The target is the ribosomal processing cysteine protease Prp from an Oscillospiraceae bacterium: MIRVYAWRQADRCRLFVLGHANSGAERDIVCAGVSALTGALVFQAVQSEYCRHTRYRMAPGEIFLSCRGLGDGFETVISGLTAIARQYPAHLQIENAS

The starting binder is an antibody Fv, numbered sequentially along each chain: VH: QVQLQQSGAELVKPGASVKLSCKASGYTFTKFNIYWVKQRPGQGLEWIGEINAYSGITNFNEKFKSKATLTVDKSSSTAYMQLSSLTSEDSAVYYCTRGFFRGYWGQGTLVTVSA VL: DIQMTQSPASLSVSVGETVTITCRASENVYSYLAWYQQKQGKSPQLLVYAADDLADGVPSRFSGSGSGTQYSLKINSLQSEDFGSYYCQHYYSLPLTFGGGTKLEIK

In silico complex, binder last:
């Protein structure tokens, strides 16, 4: 199971993505969706001129991101992850502090 | 402000069951998992398990899987833990907590199992 | 399961001293590690997450460090309110496990 922890205070955001999708028919769909959403967010945090104090870690089955200035991009990704978690609750769970 | 208010102390006999409550306020209950932690007197902390307040899906420490049952009531923003077949080893303080990153913990519920 | 080995188990120190508590994981936890403080008779409180990030409201005399299997919590210039028990915890995988704790006592 993939576990997502999302936190936001003012313009500062943190995202933790841990674990792997459970075995099963939907595993590849869930992994692809999570990787695309989180990868896009990390790329935005690294390359955007509006992002400050970016720290991140990417390893197999793991993503950490801490950043200021992501704005609505963070919320869009969290909404996408939430939608996946609602459709595939055995593969993905999310906690969102907003 | 975020608050987790736990039910009062329990004195119970061996073999009984007990149901502990954790009432949340100050945030949207369904956005966070509720975690349960055991602490026996003079000992450290053990993770019992967690429940997703939106889906009701649970994850357990295997040690507690047959001991504990986790539920939520969304309408009252309350999480519950039932402990079954109580023994003296179940005498402990039980905490509920909302996410390990935010540090919001209930005040704990003392369970004493005594003949 | 990942075991967390914490040392020392107890420590007697004076106000103003600098303290280091260590936590060893039985396998790599990739900095998915938190530190908690528990004062006598109180609930635990989060001090550090992600190995080195201070939780909101935590004094800057606390700092976390480490990577891989080795992590530390440092308390600079110990204050009287810092006495109590300290626990590390990994959140890399299930089950979540805590270290055995470090009791910090006034000398």

The site lies mostly on the target's β-strands. The heavy chain meets target Arg3 and the stretch from Gln93 to Ala97, and reaches out to Arg86 and Pro89. The light chain covers target Phe16 and Leu18 and a basic patch formed by Arg14, Arg55 and Arg57. All structures and outcomes here are computed, not measured: each mutation's effect is inferred from how a model rates the predicted interface. Each step is compared with the parent, the best design so far.

Step 1 is heavy-chain K31N + light-chain Y92A, and predicted binding is about the same. Heavy-chain residue 31 hydrogen-bonds to target Asn96 backbone to backbone, which either side chain allows. Light-chain Tyr92 only grazes target Leu18 and Glu62, so alanine has little to lose. The parent stays.

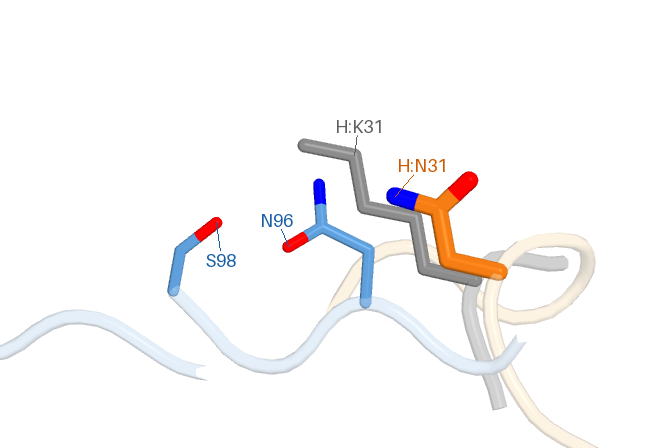
Heavy-chain K31N beside target Asn96 and Ser98, with the old side chain gray, the new one orange and target residues blue. In every panel, a dashed line is a polar contact in that particular model; the description keeps to bonds found in a majority of the models.

Step 2, heavy-chain E50N + Y54R, is far less likely to bind, by the model. In the parent, heavy-chain Glu50 forms a salt bridge with target Arg3, and heavy-chain Tyr54 rests against target Arg86. The mutant cannot be placed reliably, but losing a charge pair while setting arginine beside arginine is a plausible cause.

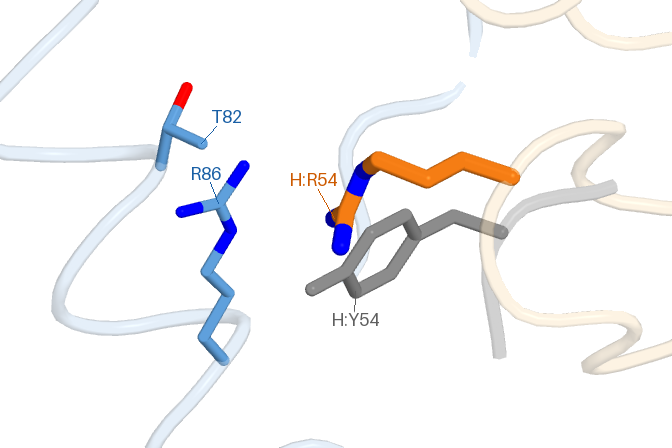
Heavy-chain Y54R with target Thr82 and Arg86.

Step 3, heavy-chain Y35F + light-chain D56Q, is expected to hurt. Heavy-chain Tyr35 hydrogen-bonds to target Arg3 and Glu95, whereas light-chain Asp56 only brushes target Trp7 and Gln9. Phenylalanine's missing hydroxyl is the natural suspect, although the new pose is too uncertain to confirm this.

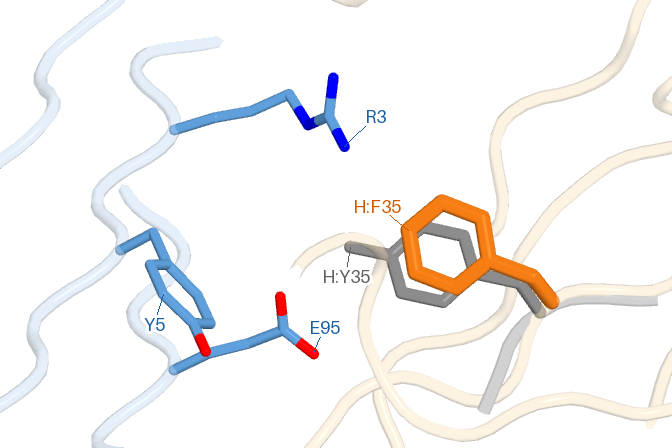
Heavy-chain Y35F with target Arg3, Tyr5 and Glu95.

In step 4, heavy-chain K31N + F32L, predicted binding is much stronger. Heavy-chain Asn31 keeps the backbone bond to target Asn96. Heavy-chain Leu32 lies against target Glu95 as well as Asn96 and Ala97, which phenylalanine already touches, and light-chain Asp56 gains a hydrogen bond to target Gln9. Since the pair containing K31N changes little in step 1, a better fit of leucine along the strand is the likelier explanation, though F32L is not tested alone. This design becomes the parent.

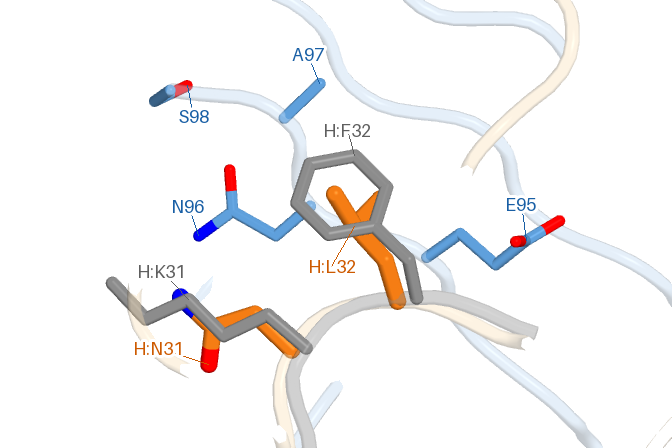
Heavy-chain K31N + F32L along target Glu95, Asn96, Ala97 and Ser98.

Step 5 combines heavy-chain I57L + R102V with light-chain Y49D + D56Y, and the modelled interaction is essentially unchanged. Heavy-chain Leu57 still covers target Pro89, and light-chain Asp49 replaces packing against target Arg14 with a salt bridge. However, heavy-chain Val102 gives up target Trp7 and Ala97, light-chain Tyr56 loses the bond to target Gln9, and heavy-chain Glu50 nears the like charge of target Glu95. Gains and losses may cancel, and the parent is retained.

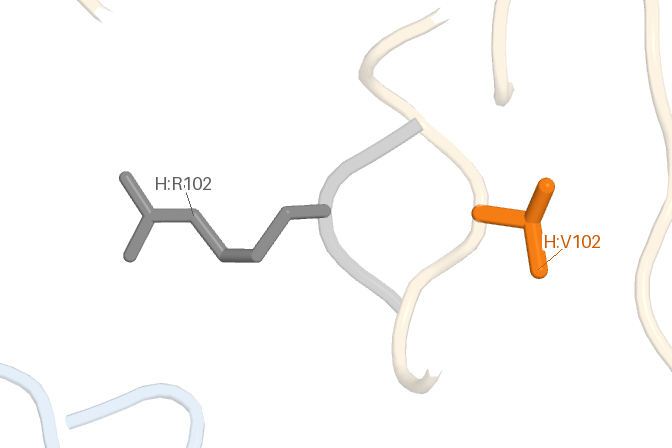
Heavy-chain R102V, with the old binder laid onto the new pose and no target residue near enough to draw.

Step 6, heavy-chain L32S + light-chain Y49F, is predicted to bind worse. Light-chain Phe49 meets target Arg14 as tyrosine does, but heavy-chain Ser32 hardly reaches the target stretch from Glu95 to Ala97 that leucine covers. New hydrogen bonds from heavy-chain Arg98 and Arg102 to the target backbone apparently do not make up for that packing.

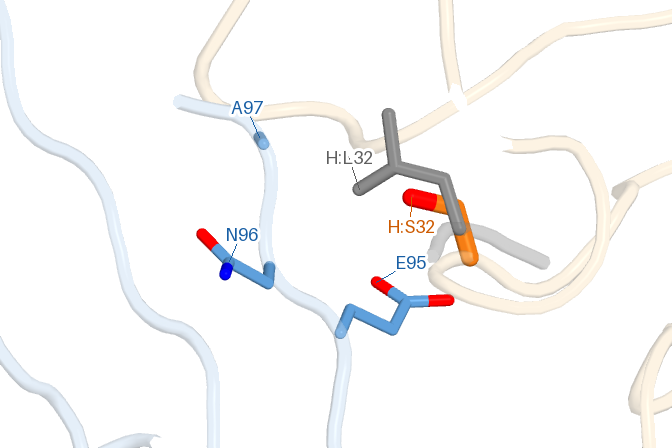
Heavy-chain L32S with target Glu95, Asn96 and Ala97.

With step 7, heavy-chain Y54G + light-chain L94I, the modelled interaction gets weaker. Light-chain Ile94 sits more closely against target Arg3, but glycine leaves target Arg86 without the ring it leans on. Hydrogen bonds from heavy-chain Asn33 to target Gln93 and from light-chain Tyr30 to target Arg57 also disappear. These losses seem to outweigh the added packing.

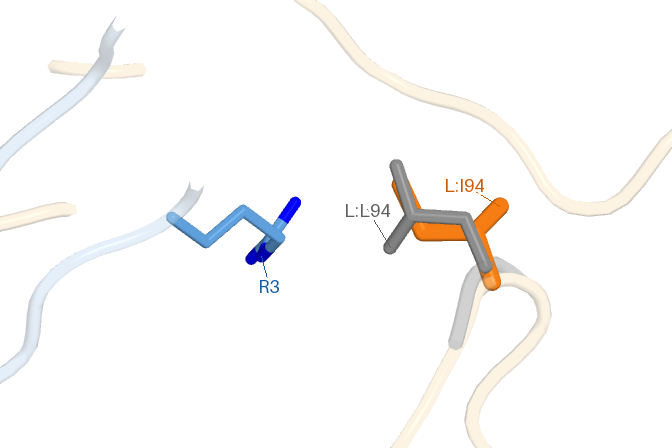
Light-chain L94I next to target Arg3.

Step 8, light-chain Y32T + Y91S, is predicted to bind better. Light-chain Thr32 stays on target Phe16 and Leu18 while giving up tyrosine's contact with target Glu62 and its hydrogen bond to target Arg57. Light-chain residue 91 is marginal before and after, and light-chain Tyr30 loses its backbone bond to target Arg57. The contacts alone do not explain the gain; perhaps smaller side chains let the loops settle over the hydrophobic patch. Both mutations are carried forward.

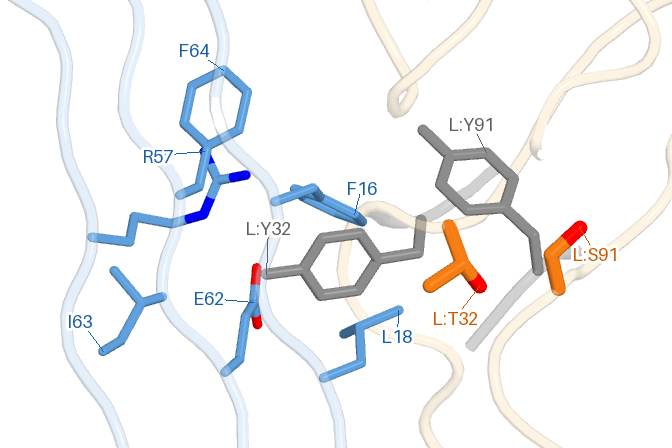
Light-chain Y32T + Y91S with target Phe16, Leu18, Arg57 and Glu62.

In step 9, heavy-chain F101N + light-chain D52G, predicted binding is much weaker. Heavy-chain Phe101 packs against target Phe16, and light-chain Asp52 pairs with target Arg55; neither replacement holds a lasting contact. The backbone bond from heavy-chain Asn31 to target Asn96 goes too. Because an aromatic contact and a salt bridge vanish together, their shares of the damage cannot be separated.

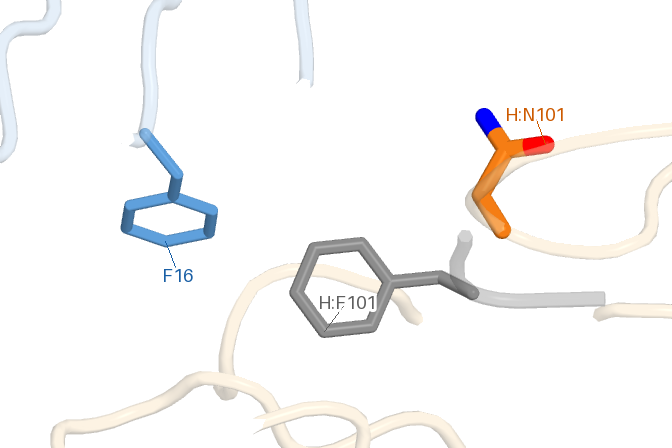
Heavy-chain F101N beside target Phe16.

Step 10, heavy-chain G99L + light-chain T32L, is less likely to bind, by the model. Light-chain Leu32 covers target Phe16 and Leu18 as threonine does, and heavy-chain Leu99 loses glycine's faint contact with target Glu95. Heavy-chain Phe101 moves from target Phe16 toward Trp7, Glu95 and Ala97, and heavy-chain Tyr35 releases target Arg3. Replacing the flexible glycine may reshape CDR-H3.

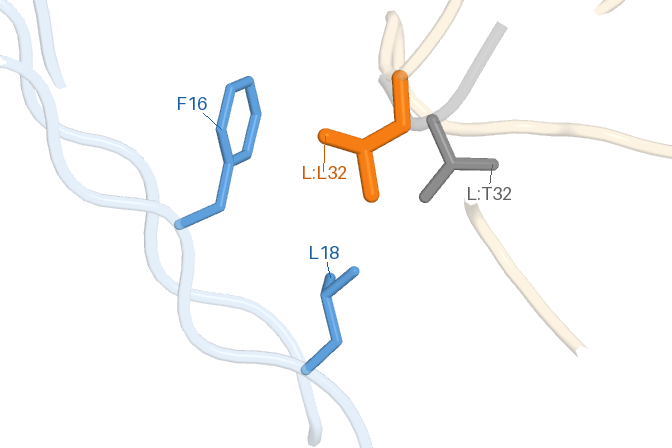
Light-chain T32L with target Phe16 and Leu18.

Step 11 joins heavy-chain G103D to light-chain Y30R + D53E + D56W, and the modelled interaction gets stronger. Light-chain Asp53 pairs with target Arg12 and Arg14; the longer glutamate pairs with target Arg14 and Arg55 and also lies against Phe64. Light-chain Trp56 keeps a hydrogen bond to target Gln9 and adds packing there. Light-chain Arg30 trades packing on target Glu62 for glancing contacts, and heavy-chain Asp103 just reaches target Tyr5 and Ala97. The contacts suggest light-chain positions 53 and 56 as the source of the gain, though neither is isolated. All four mutations enter the parent.

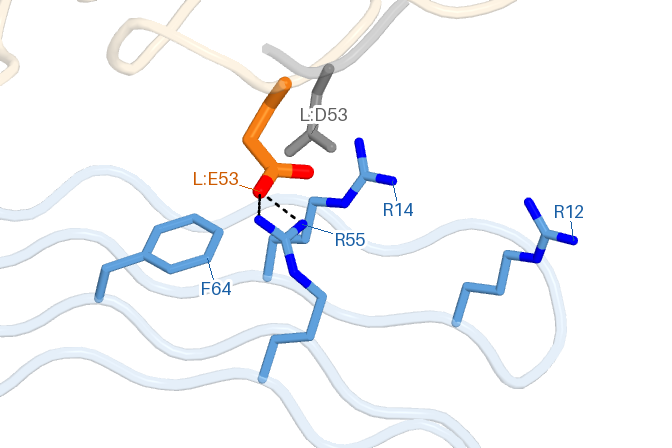
Light-chain D53E among target Arg12, Arg14, Arg55 and Phe64.

Step 12, heavy-chain L32Y + N33Y with light-chain T32L + D52E, is expected to hurt badly. The new tyrosines still touch target Glu95, but heavy-chain residue 32 no longer covers target Asn96. Nearby, heavy-chain Tyr35, Phe100 and Phe101 lose contacts with target Glu95, Arg3 and Tyr5, respectively, which suggests crowding. Light-chain Leu32 keeps its packing, while light-chain Glu52 loses the salt bridge that aspartate now makes with target Arg57. Conserving a charge does not guarantee conserving its partner.

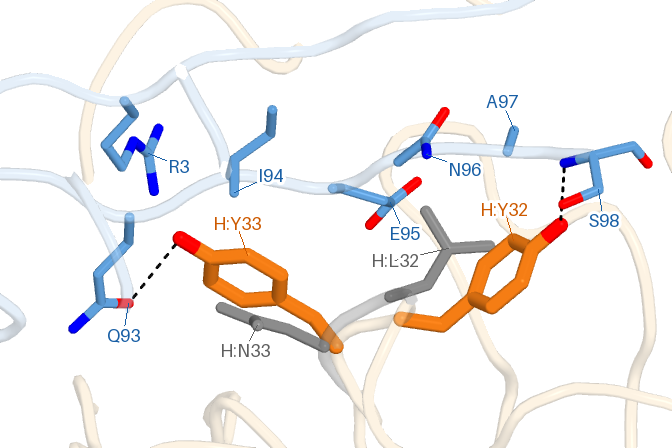
Heavy-chain L32Y + N33Y with target Arg3 and the stretch from Gln93 to Ser98.

Step 13, heavy-chain N33L + F100H with light-chain R30I + L54Q, is predicted to bind far worse. Heavy-chain Leu33 lacks asparagine's hydrogen bonds to target Gln93 and Glu95. Heavy-chain Phe100 nestles against target Arg3, Tyr5 and Phe16, whereas histidine only skims target Trp7 and Glu95. Light-chain Ile30 gains packing on target Phe16 and Leu18, and light-chain residue 54 has little contact to lose. The pose shifts, probably because two central heavy-chain anchors are disturbed.

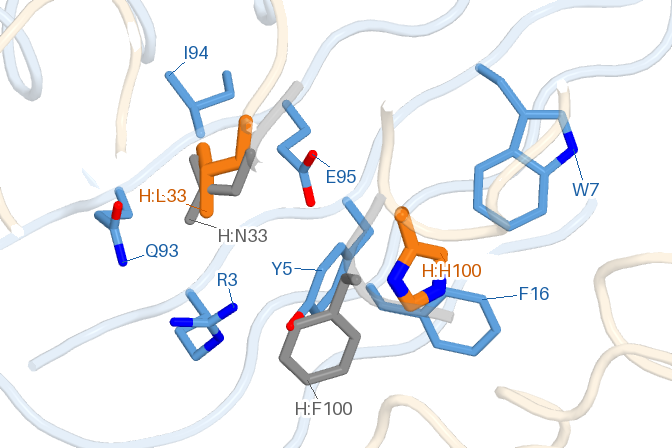
Heavy-chain N33L + F100H with target Arg3, Tyr5, Trp7, Phe16, Gln93 and Glu95.

Step 14, heavy-chain F100Y + light-chain L96W, leaves predicted binding about level. Heavy-chain Tyr100 preserves the packing on target Arg3, Tyr5 and Phe16 and the backbone bond to target Glu95, so either six-membered ring seems to serve. Light-chain Trp96 newly reaches target Arg3, while heavy-chain Tyr35 loses its bond to that residue. Neither mutation is kept.

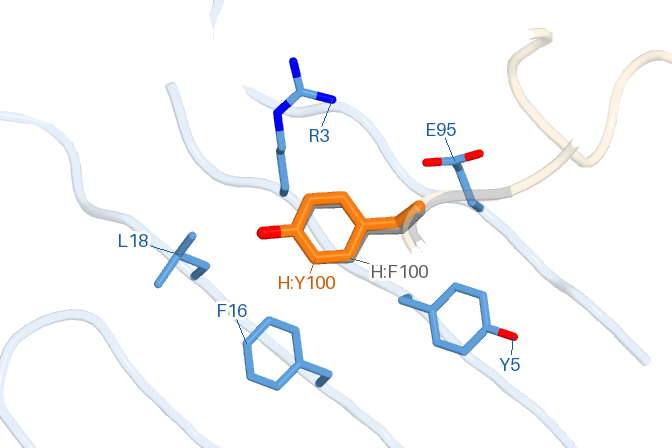
Heavy-chain F100Y with target Arg3, Tyr5, Phe16 and Glu95.

For step 15, heavy-chain N31S with light-chain A50D + W56S + S91R, predicted binding is weaker. Heavy-chain Ser31 keeps the backbone bond to target Asn96, light-chain Asp50 gains a salt bridge to target Arg14, and light-chain Arg91 makes only faint contacts. But light-chain Ser56 lets go of target Gln9, and in a shifted pose the heavy chain loses contacts with target Gln93, Arg3 and Tyr5. New charge pairs apparently cannot offset those losses.

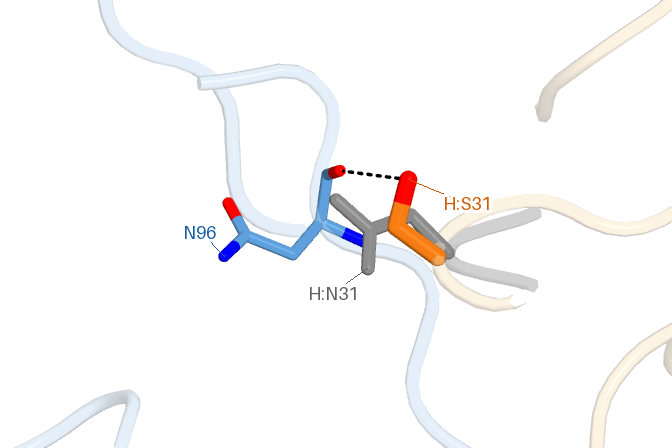
Heavy-chain N31S beside target Asn96.

Step 16, heavy-chain Y35R + N52S + F100P with light-chain A50Q, is much less likely to bind, by the model. Heavy-chain Arg35 pairs with target Glu95 but drops tyrosine's bond to target Arg3, and heavy-chain Pro100 retains only target Tyr5. Proline has neither an aromatic ring nor a backbone NH, which may explain that retreat. Heavy-chain residue 52 stays peripheral, light-chain residue 50 moves from target Phe64 to Arg14 and Phe16, and the binder sits differently.

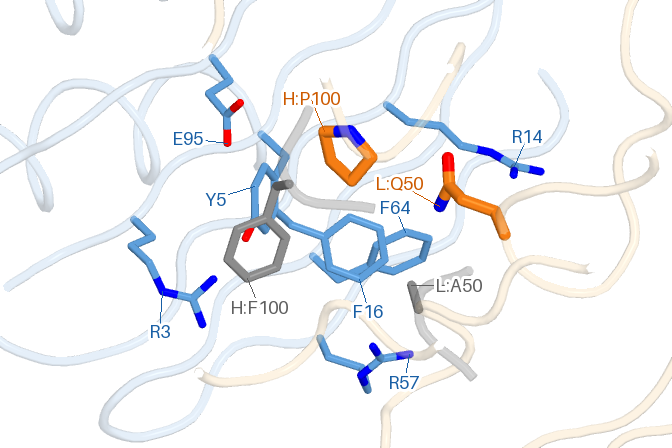
Heavy-chain F100P + light-chain A50Q with target Arg3, Tyr5, Arg14, Phe16, Phe64 and Glu95.

In step 17, heavy-chain N31D with light-chain R30V + S31Y + T32W, the modelled interaction gets weaker. Heavy-chain Asp31 holds target Asn96 as before, and light-chain residues 30 and 31 remain at the fringe. Light-chain Trp32 adds target Val17 to its contacts, but heavy-chain Phe100 comes off target Phe16 and light-chain Asp52 loses target Arg57. The large ring may displace its neighbours.

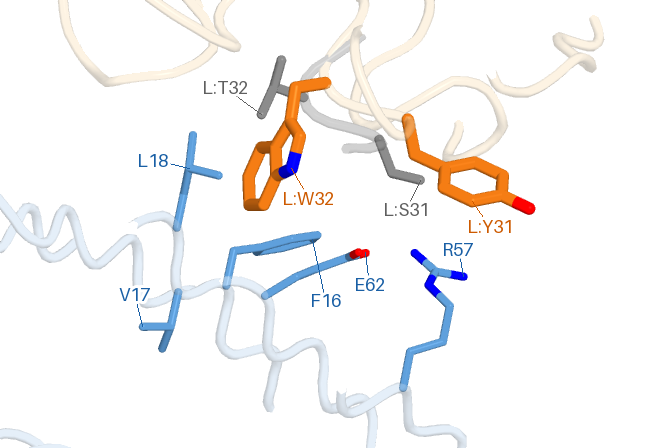
Light-chain S31Y + T32W with target Phe16, Val17, Leu18, Arg57 and Glu62.

Step 18, heavy-chain Y35P + Y54E + F101V with light-chain E53Y, is predicted to bind much worse. Heavy-chain Pro35 loses target Arg3 and Glu95, and heavy-chain Glu54 makes no stable contact with target Arg86 despite the opposite charge. Heavy-chain Val101 keeps target Tyr5 but not Phe16. Light-chain Tyr53 packs broadly, at the cost of the salt bridges to target Arg14 and Arg55. Any of these losses could contribute.

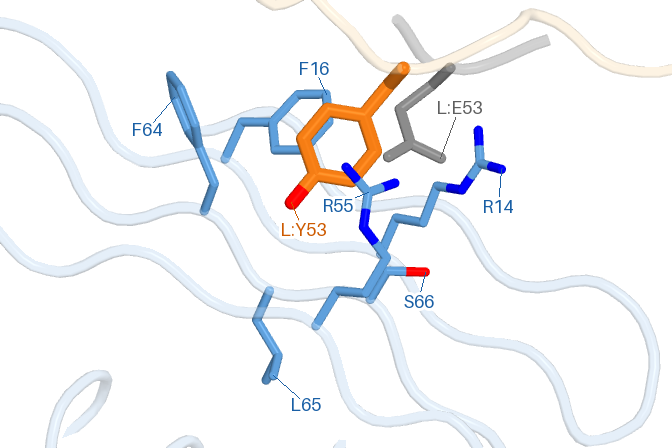
Light-chain E53Y with target Arg14, Phe16, Arg55, Phe64 and Ser66.

The best design is the one from step 11, carrying heavy-chain K31N + F32L + G103D and light-chain Y30R + Y32T + D53E + D56W + Y91S. It is predicted to bind far better than the start, and its interface is modelled with confidence.

Its sequence is: VH: QVQLQQSGAELVKPGASVKLSCKASGYTFTNLNIYWVKQRPGQGLEWIGEINAYSGITNFNEKFKSKATLTVDKSSSTAYMQLSSLTSEDSAVYYCTRGFFRDYWGQGTLVTVSA VL: DIQMTQSPASLSVSVGETVTITCRASENVRSTLAWYQQKQGKSPQLLVYAADELAWGVPSRFSGSGSGTQYSLKINSLQSEDFGSYYCQHSYSLPLTFGGGTKLEIK

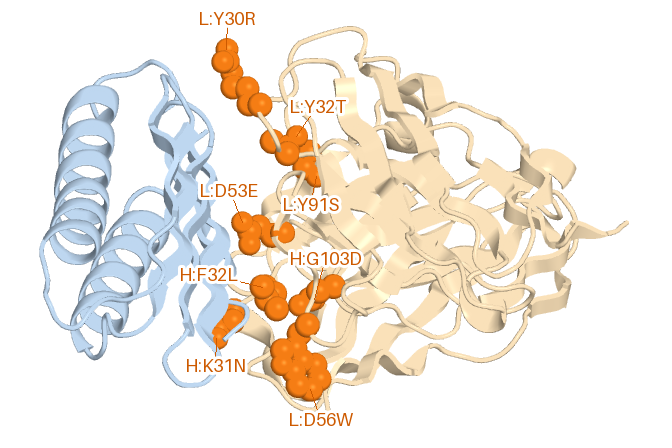
The whole final complex, with the target pale blue, the binder pale orange and side chains that differ from the start as orange spheres.

Along the target strand from Gln93 to Asn96, the predictions favor a medium-sized hydrophobe, leucine, at heavy-chain position 32, with hydrogen bonds from heavy-chain Asn33 and Tyr35. Heavy-chain position 31 bonds through its backbone and keeps that bond with several side chains. They also favor heavy-chain Glu50 opposite target Arg3, heavy-chain Tyr54 on target Arg86, and aromatic rings at heavy-chain positions 100 and 101 over target Tyr5 and Phe16.

On the light chain, they favor small residues at positions 32 and 91 by target Phe16 and Leu18, aspartate at 52 and glutamate at 53 facing the target's arginines, and tryptophan at 56 against target Gln9. They disfavor designs that put serine or an aromatic ring at heavy-chain position 32, add bulk at light-chain position 32, strip the CDR-H3 rings, or remove the partners of the target's charged residues. Every step changes several residues, so these preferences are inferred from combinations.